Q: The target is a bacterial multi-ubiquitin domain-containing protein.

Target sequence: MASKNTDTIFVNTIEHEVPHEKISYATLIAMAFPGATGSNYIVKYYKGSSDKPTGTLPPSGEVMVKNDMDFRITGTGES

Starting minibinder: SREQAEAEAELARHFRALEAEQEDPVIREVIRDDRTLARNLFRREVRARRAAGGISDGEIEELKDAFIARNMKSARRLIEILEEERAAERARQ

A: Every structure and binding outcome discussed here is a computational prediction, not a measurement.

Q: The first trial is A75M, at a helix 3 alanine with no steady target contact. How does it fare?

A: It outperforms the starting design in silico and becomes the baseline, the design that further mutations build on. M75 only grazes target R72, so contacts hardly explain the gain.

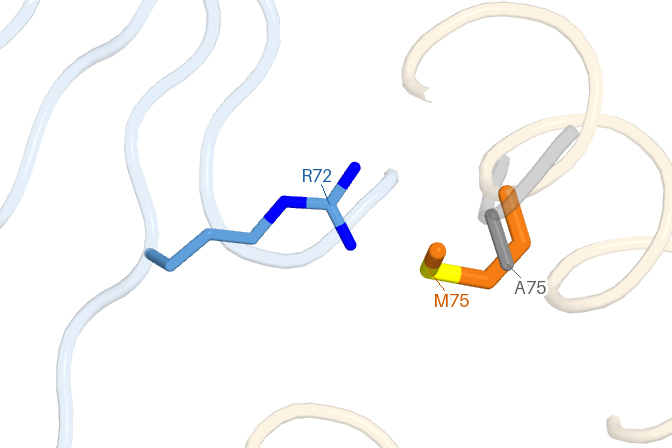
A75M beside target R72, with the old side chain gray, the new one orange and target residues blue. Dashes in these pictures mark polar contacts in a single prediction; the text goes by what most predictions agree on, which may be fewer bonds.

Q: What about L37P, where a helix 2 leucine rests against target R72 and T74?

A: It is predicted to be strongly deleterious. Proline keeps only the T74 contact, and binder L82 loses its packing against target Y46. Proline probably distorts the helix as well as covering less surface.

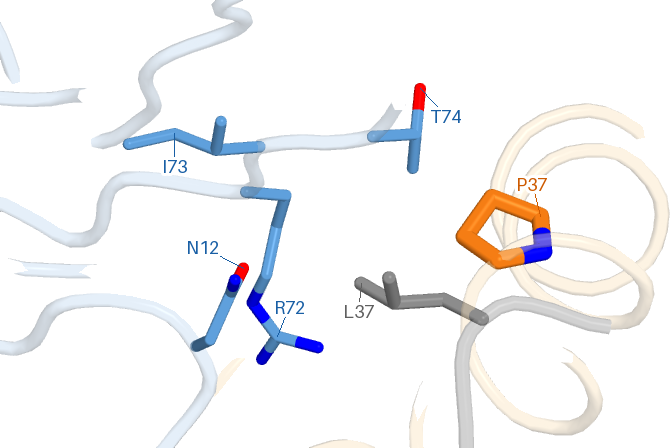
L37P with target N12, R72, I73 and T74.

Q: And M75W, replacing the methionine that grazes target R72?

A: It underperforms heavily in silico, so M75 stays. Tryptophan also just brushes R72, while binder D33 loses its salt bridge to target K44. The site may accommodate a flexible chain better than a bulky ring.

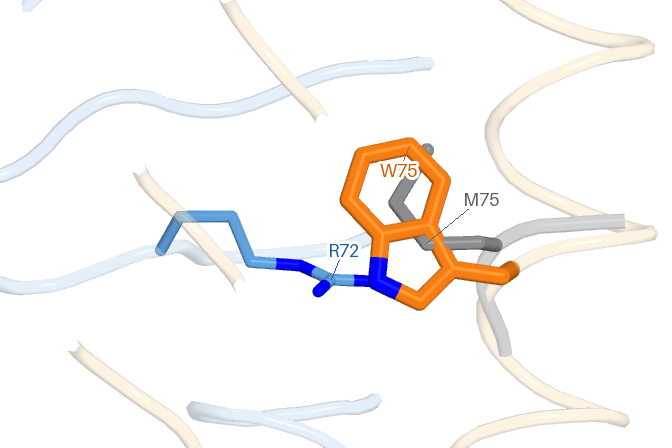
M75W beside target R72.

Q: N71S+L78D+E85V changes helix 3, where N71 brushes target T13, L78 lies against target Y46 and E85 against target P53. What happens?

A: The combination is predicted to be highly deleterious, and the binder can no longer be placed reliably on the target. Putting a charge where leucine meets an aromatic ring is a plausible cause, but the mutations are not separated.

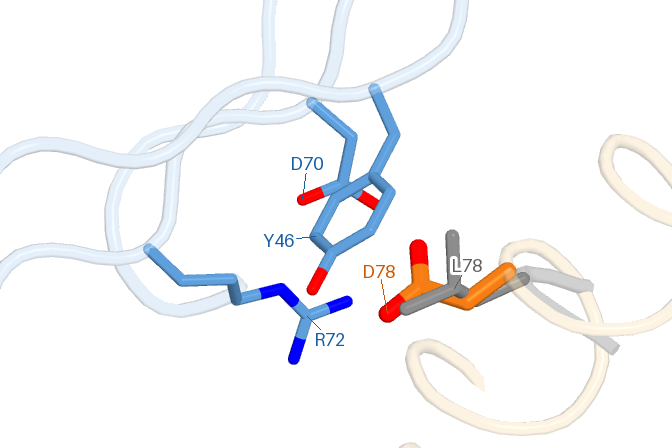
L78D laid onto the earlier design's pose, with target Y46, D70 and R72.

Q: V30 on helix 2 lightly touches target Y46. What does V30Y do?

A: It underperforms the baseline in silico. The tyrosine packs against Y46, but binder D34 stops packing against target R72. The larger ring may gain one contact at a neighbor's expense.

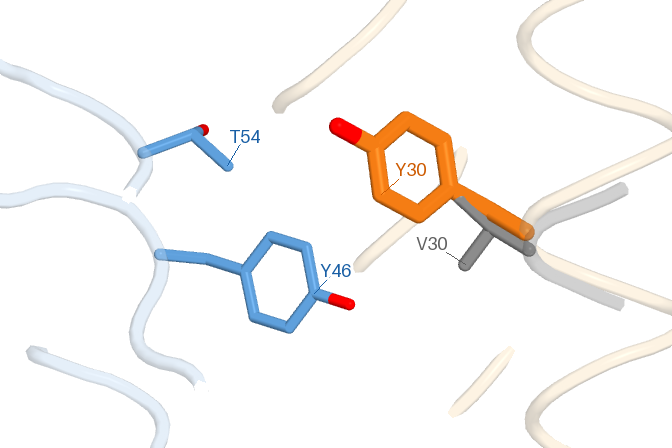
V30Y with target Y46 and T54.

Q: Binder R44, on helix 2, leans on target F33 and forms a salt bridge with target E78. How about R44Y?

A: The mutation is predicted to be deleterious. Tyrosine retains the F33 contact but not the salt bridge, suggesting that arginine offers something a ring cannot.

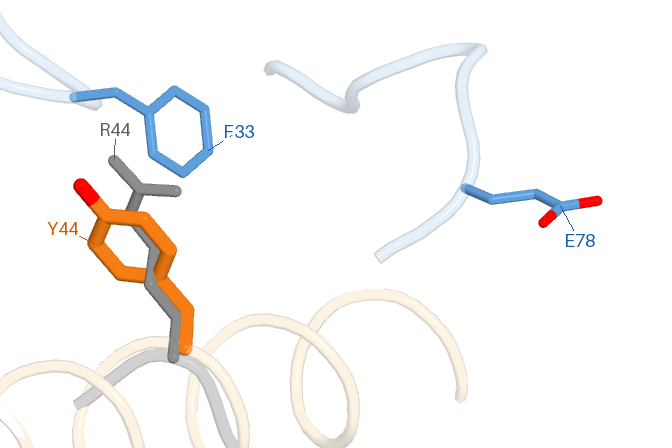
R44Y with target F33 and E78.

Q: R70Q replaces a helix 3 arginine that hydrogen-bonds to target T13 and packs against both T13 and I14. What is the result?

A: In silico, it underperforms. Glutamine still lies against T13 and bonds to its backbone, but loses I14. Arginine's length probably lets it span both target residues.

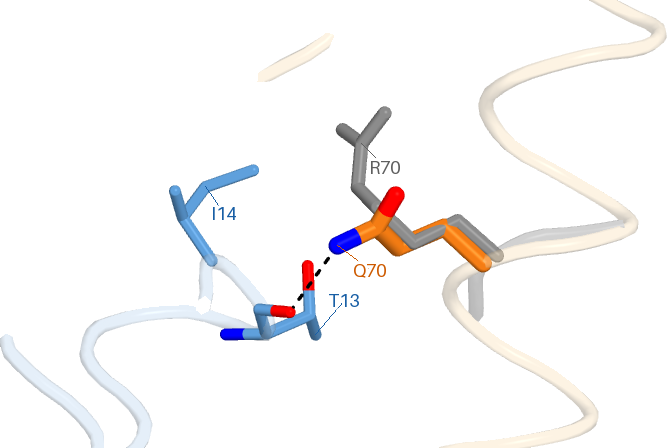
R70Q with target T13 and I14.

Q: What of R44H, at the arginine that contacts target F33 and E78?

A: It is predicted to be deleterious. Histidine loses F33 and only skims E78, probably because it is shorter and mostly uncharged.

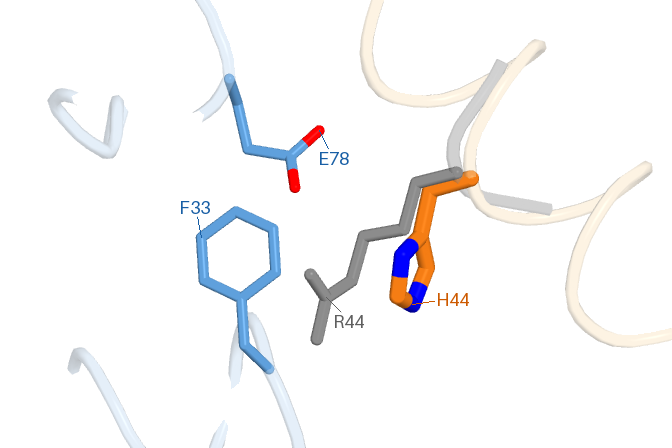
R44H with target F33 and E78.

Q: D34 on helix 2 packs against target R72 and forms a salt bridge with it. How does D34E compare?

A: It underperforms in silico. Glutamate keeps both interactions and adds a salt bridge to target K44, so the contacts do not explain the loss. An extra charge pair need not improve a design.

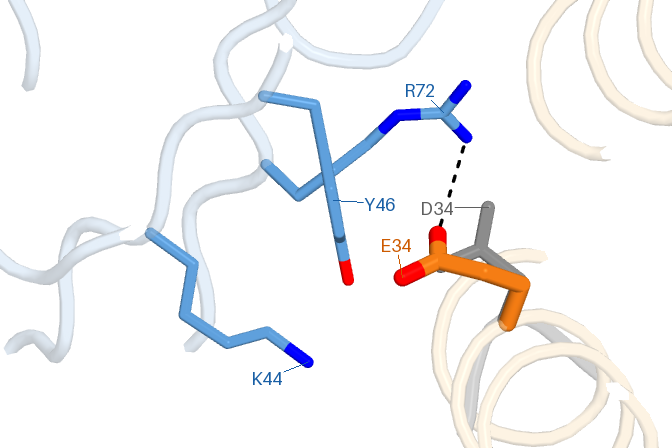
D34E with target K44, Y46 and R72.

Q: Next is H14R+D34T+L37M. Binder H14, on helix 1, has no steady target contact, D34 pairs with target R72, and L37 covers target R72 and T74. What follows?

A: This variant underperforms by a wide margin in silico. The pose shifts, and T34 barely reaches R72, with no salt bridge. M37 keeps leucine's partners, while R14 still has none. The lost charge pair may matter, but this trial cannot assign blame.

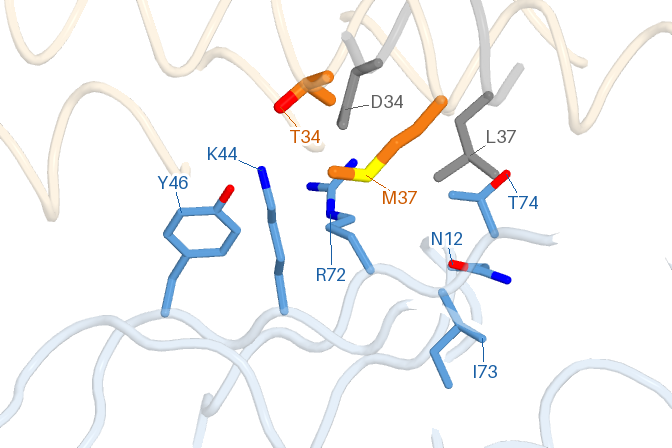
D34T+L37M with target N12, K44, Y46, R72, I73 and T74.

Q: And L41I, where a helix 2 leucine sits against target N12 and F33?

A: The swap is predicted to be deleterious. Isoleucine touches the same residues, so contacts give no explanation. Its branching near the backbone may suit the helix less well.

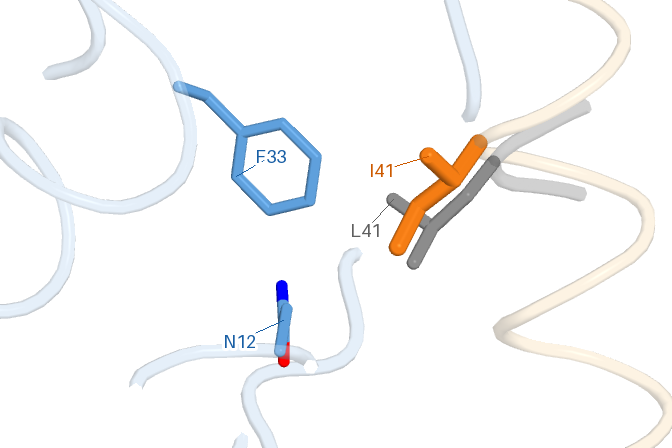
L41I with target N12 and F33.

Q: L82 on helix 3 rests on target Y46. What about L82F?

A: It underperforms sharply in silico. Phenylalanine still meets Y46, but binder S74 loses its packing against target T13. The added bulk may nudge the helix out of position.

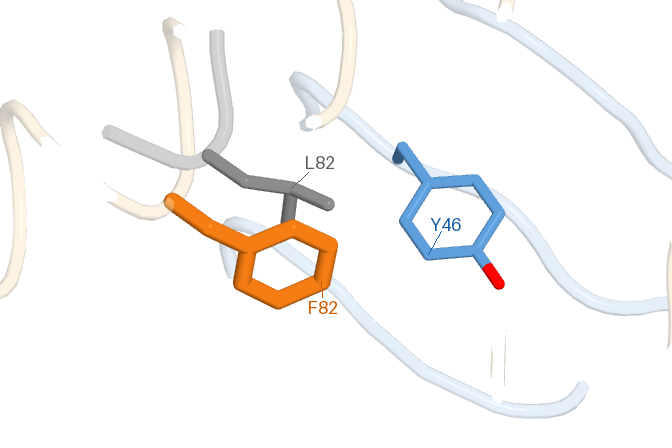
L82F beside target Y46.

Q: What does L37M do alone, at the leucine covering target R72 and T74?

A: It is predicted to be strongly deleterious. Methionine keeps both contacts and also reaches target N12, so lost partners are not the cause. Taken with the proline result, this suggests that leucine's particular shape matters.

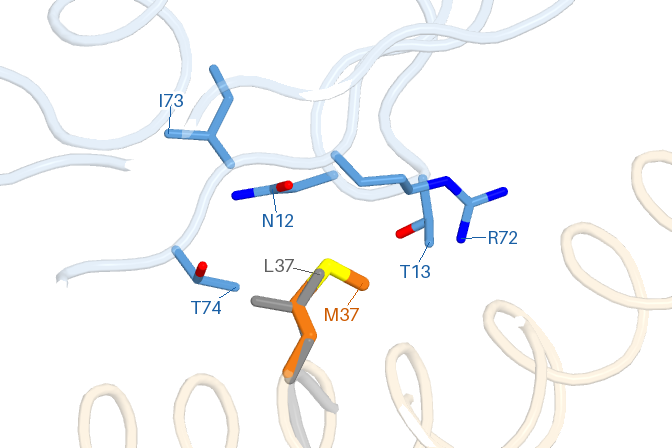
L37M with target N12, T13, R72, I73 and T74.

Q: How about N71F, at the helix 3 asparagine that brushes target T13?

A: It is predicted to be beneficial and joins A75M in the baseline. Phenylalanine packs against T13, probably offering the threonine's methyl group a broader nonpolar surface.

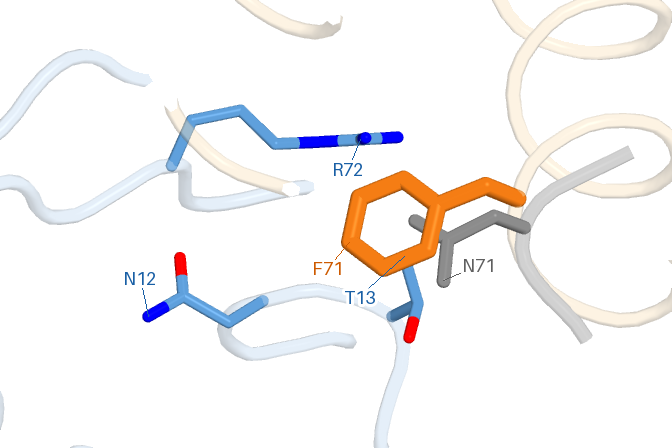
N71F with target N12, T13 and R72.

Q: In this baseline, binder R44 contacts only target F33. How does R44Y fare here?

A: Again it underperforms in silico, and now the tyrosine has no steady target contact. With no salt bridge to lose this time, arginine's advantage seems to go beyond that pairing, perhaps to its flexible reach.

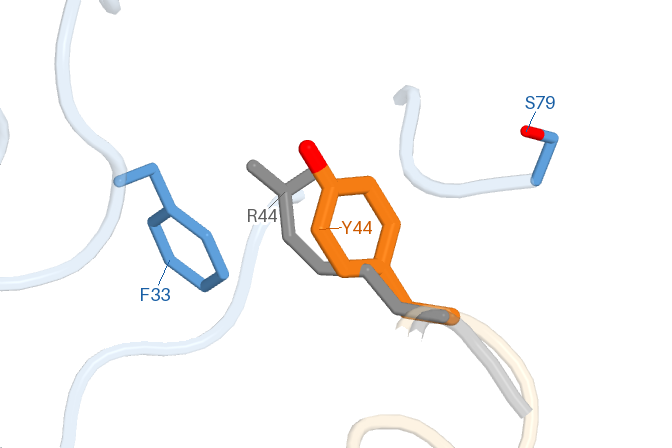
R44Y with target F33 and S79.

Q: R77N+I81N+E85T alters helix 3. R77 packs against target F10 and pairs with target D70, but sits near the positive target K47. I81 rests on K47, while E85 touches target P53 and hydrogen-bonds to target T54. What is the outcome?

A: The trio outperforms the baseline in silico and is carried forward. N77 hydrogen-bonds to K47, N81 still packs against it, and T85 keeps P53, while their links to F10, D70 and T54 disappear. Trading charge repulsion for a hydrogen bond may outweigh those losses, though no single mutation can be credited.

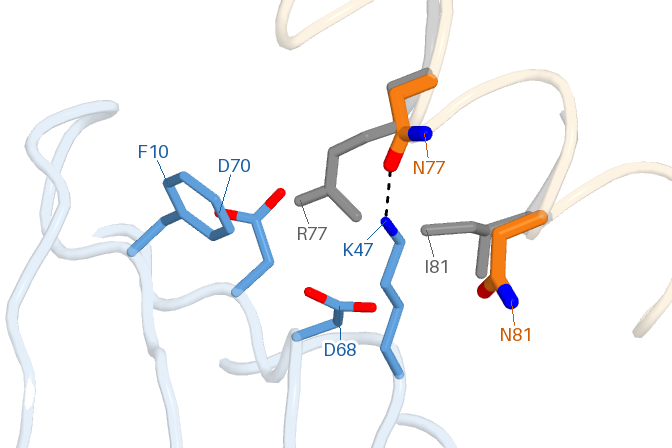
R77N+I81N with target F10, K47, D68 and D70.

Q: What about V30L+R44K+R70P? Binder V30 meets target Y46, R44 meets target F33, and R70 holds target T13 and I14.

A: The set is predicted to be severely deleterious. Binder L30 and K44 keep those partners, but P70 only grazes T13. Binder S74 stops packing against T13, and both it and binder L78 gain contacts with target D70. Proline may disrupt helix 3, although its effect is not isolated.

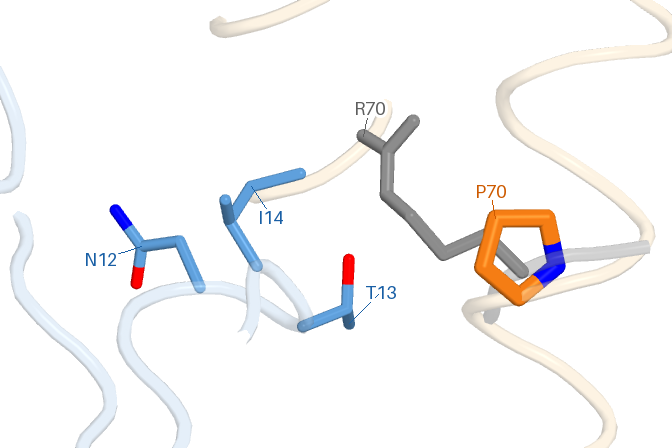
R70P with target N12, T13 and I14.

Q: Which design comes out best overall?

A: The one carrying A75M+N71F+R77N+I81N+E85T, which far outperforms the starting design in silico and has a confidently predicted interface.

Its sequence: SREQAEAEAELARHFRALEAEQEDPVIREVIRDDRTLARNLFRREVRARRAAGGISDGEIEELKDAFIARFMKSMRNLIENLEETRAAERARQ

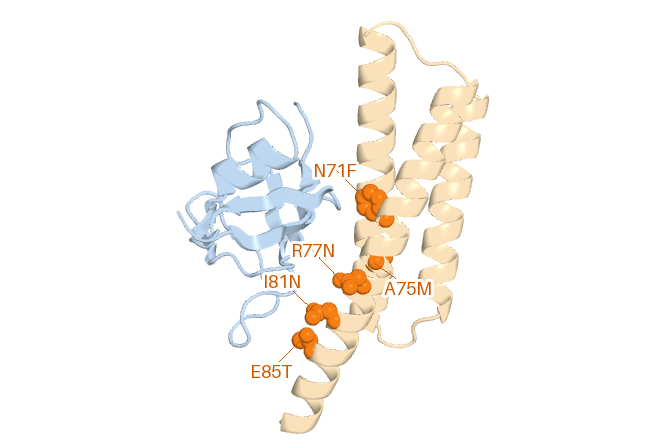
The final complex, with the target pale blue, the binder pale orange and side chains that differ from the start as orange spheres.

Q: What does this target want from a binder?

A: The predictions favor two helices laid across the target's strands and nearby loops. On helix 2, they favor aspartates at 33 and 34 to pair with target K44 and R72, and a small valine at 30 beside target Y46. Leucines at 37 and 41 cover target N12, F33, R72 and T74, and a long arginine at 44 reaches F33.

On helix 3, they favor arginine at 70 and phenylalanine at 71 around target T13, with binder S74 hydrogen-bonding to target R72. Methionine suits 75 despite little contact, and leucines at 78 and 82 meet target Y46. Neutral polar residues at 77, 81 and 85 are favored as a group near target K47 and P53.

They disfavor aromatic rings at binder positions 30, 44, 75 and 82, proline in the contacting helices, and possibly a charge at 78. Even the conservative D34E, L37M and L41I are predicted to be deleterious, so side-chain shape appears to matter as well as chemical class.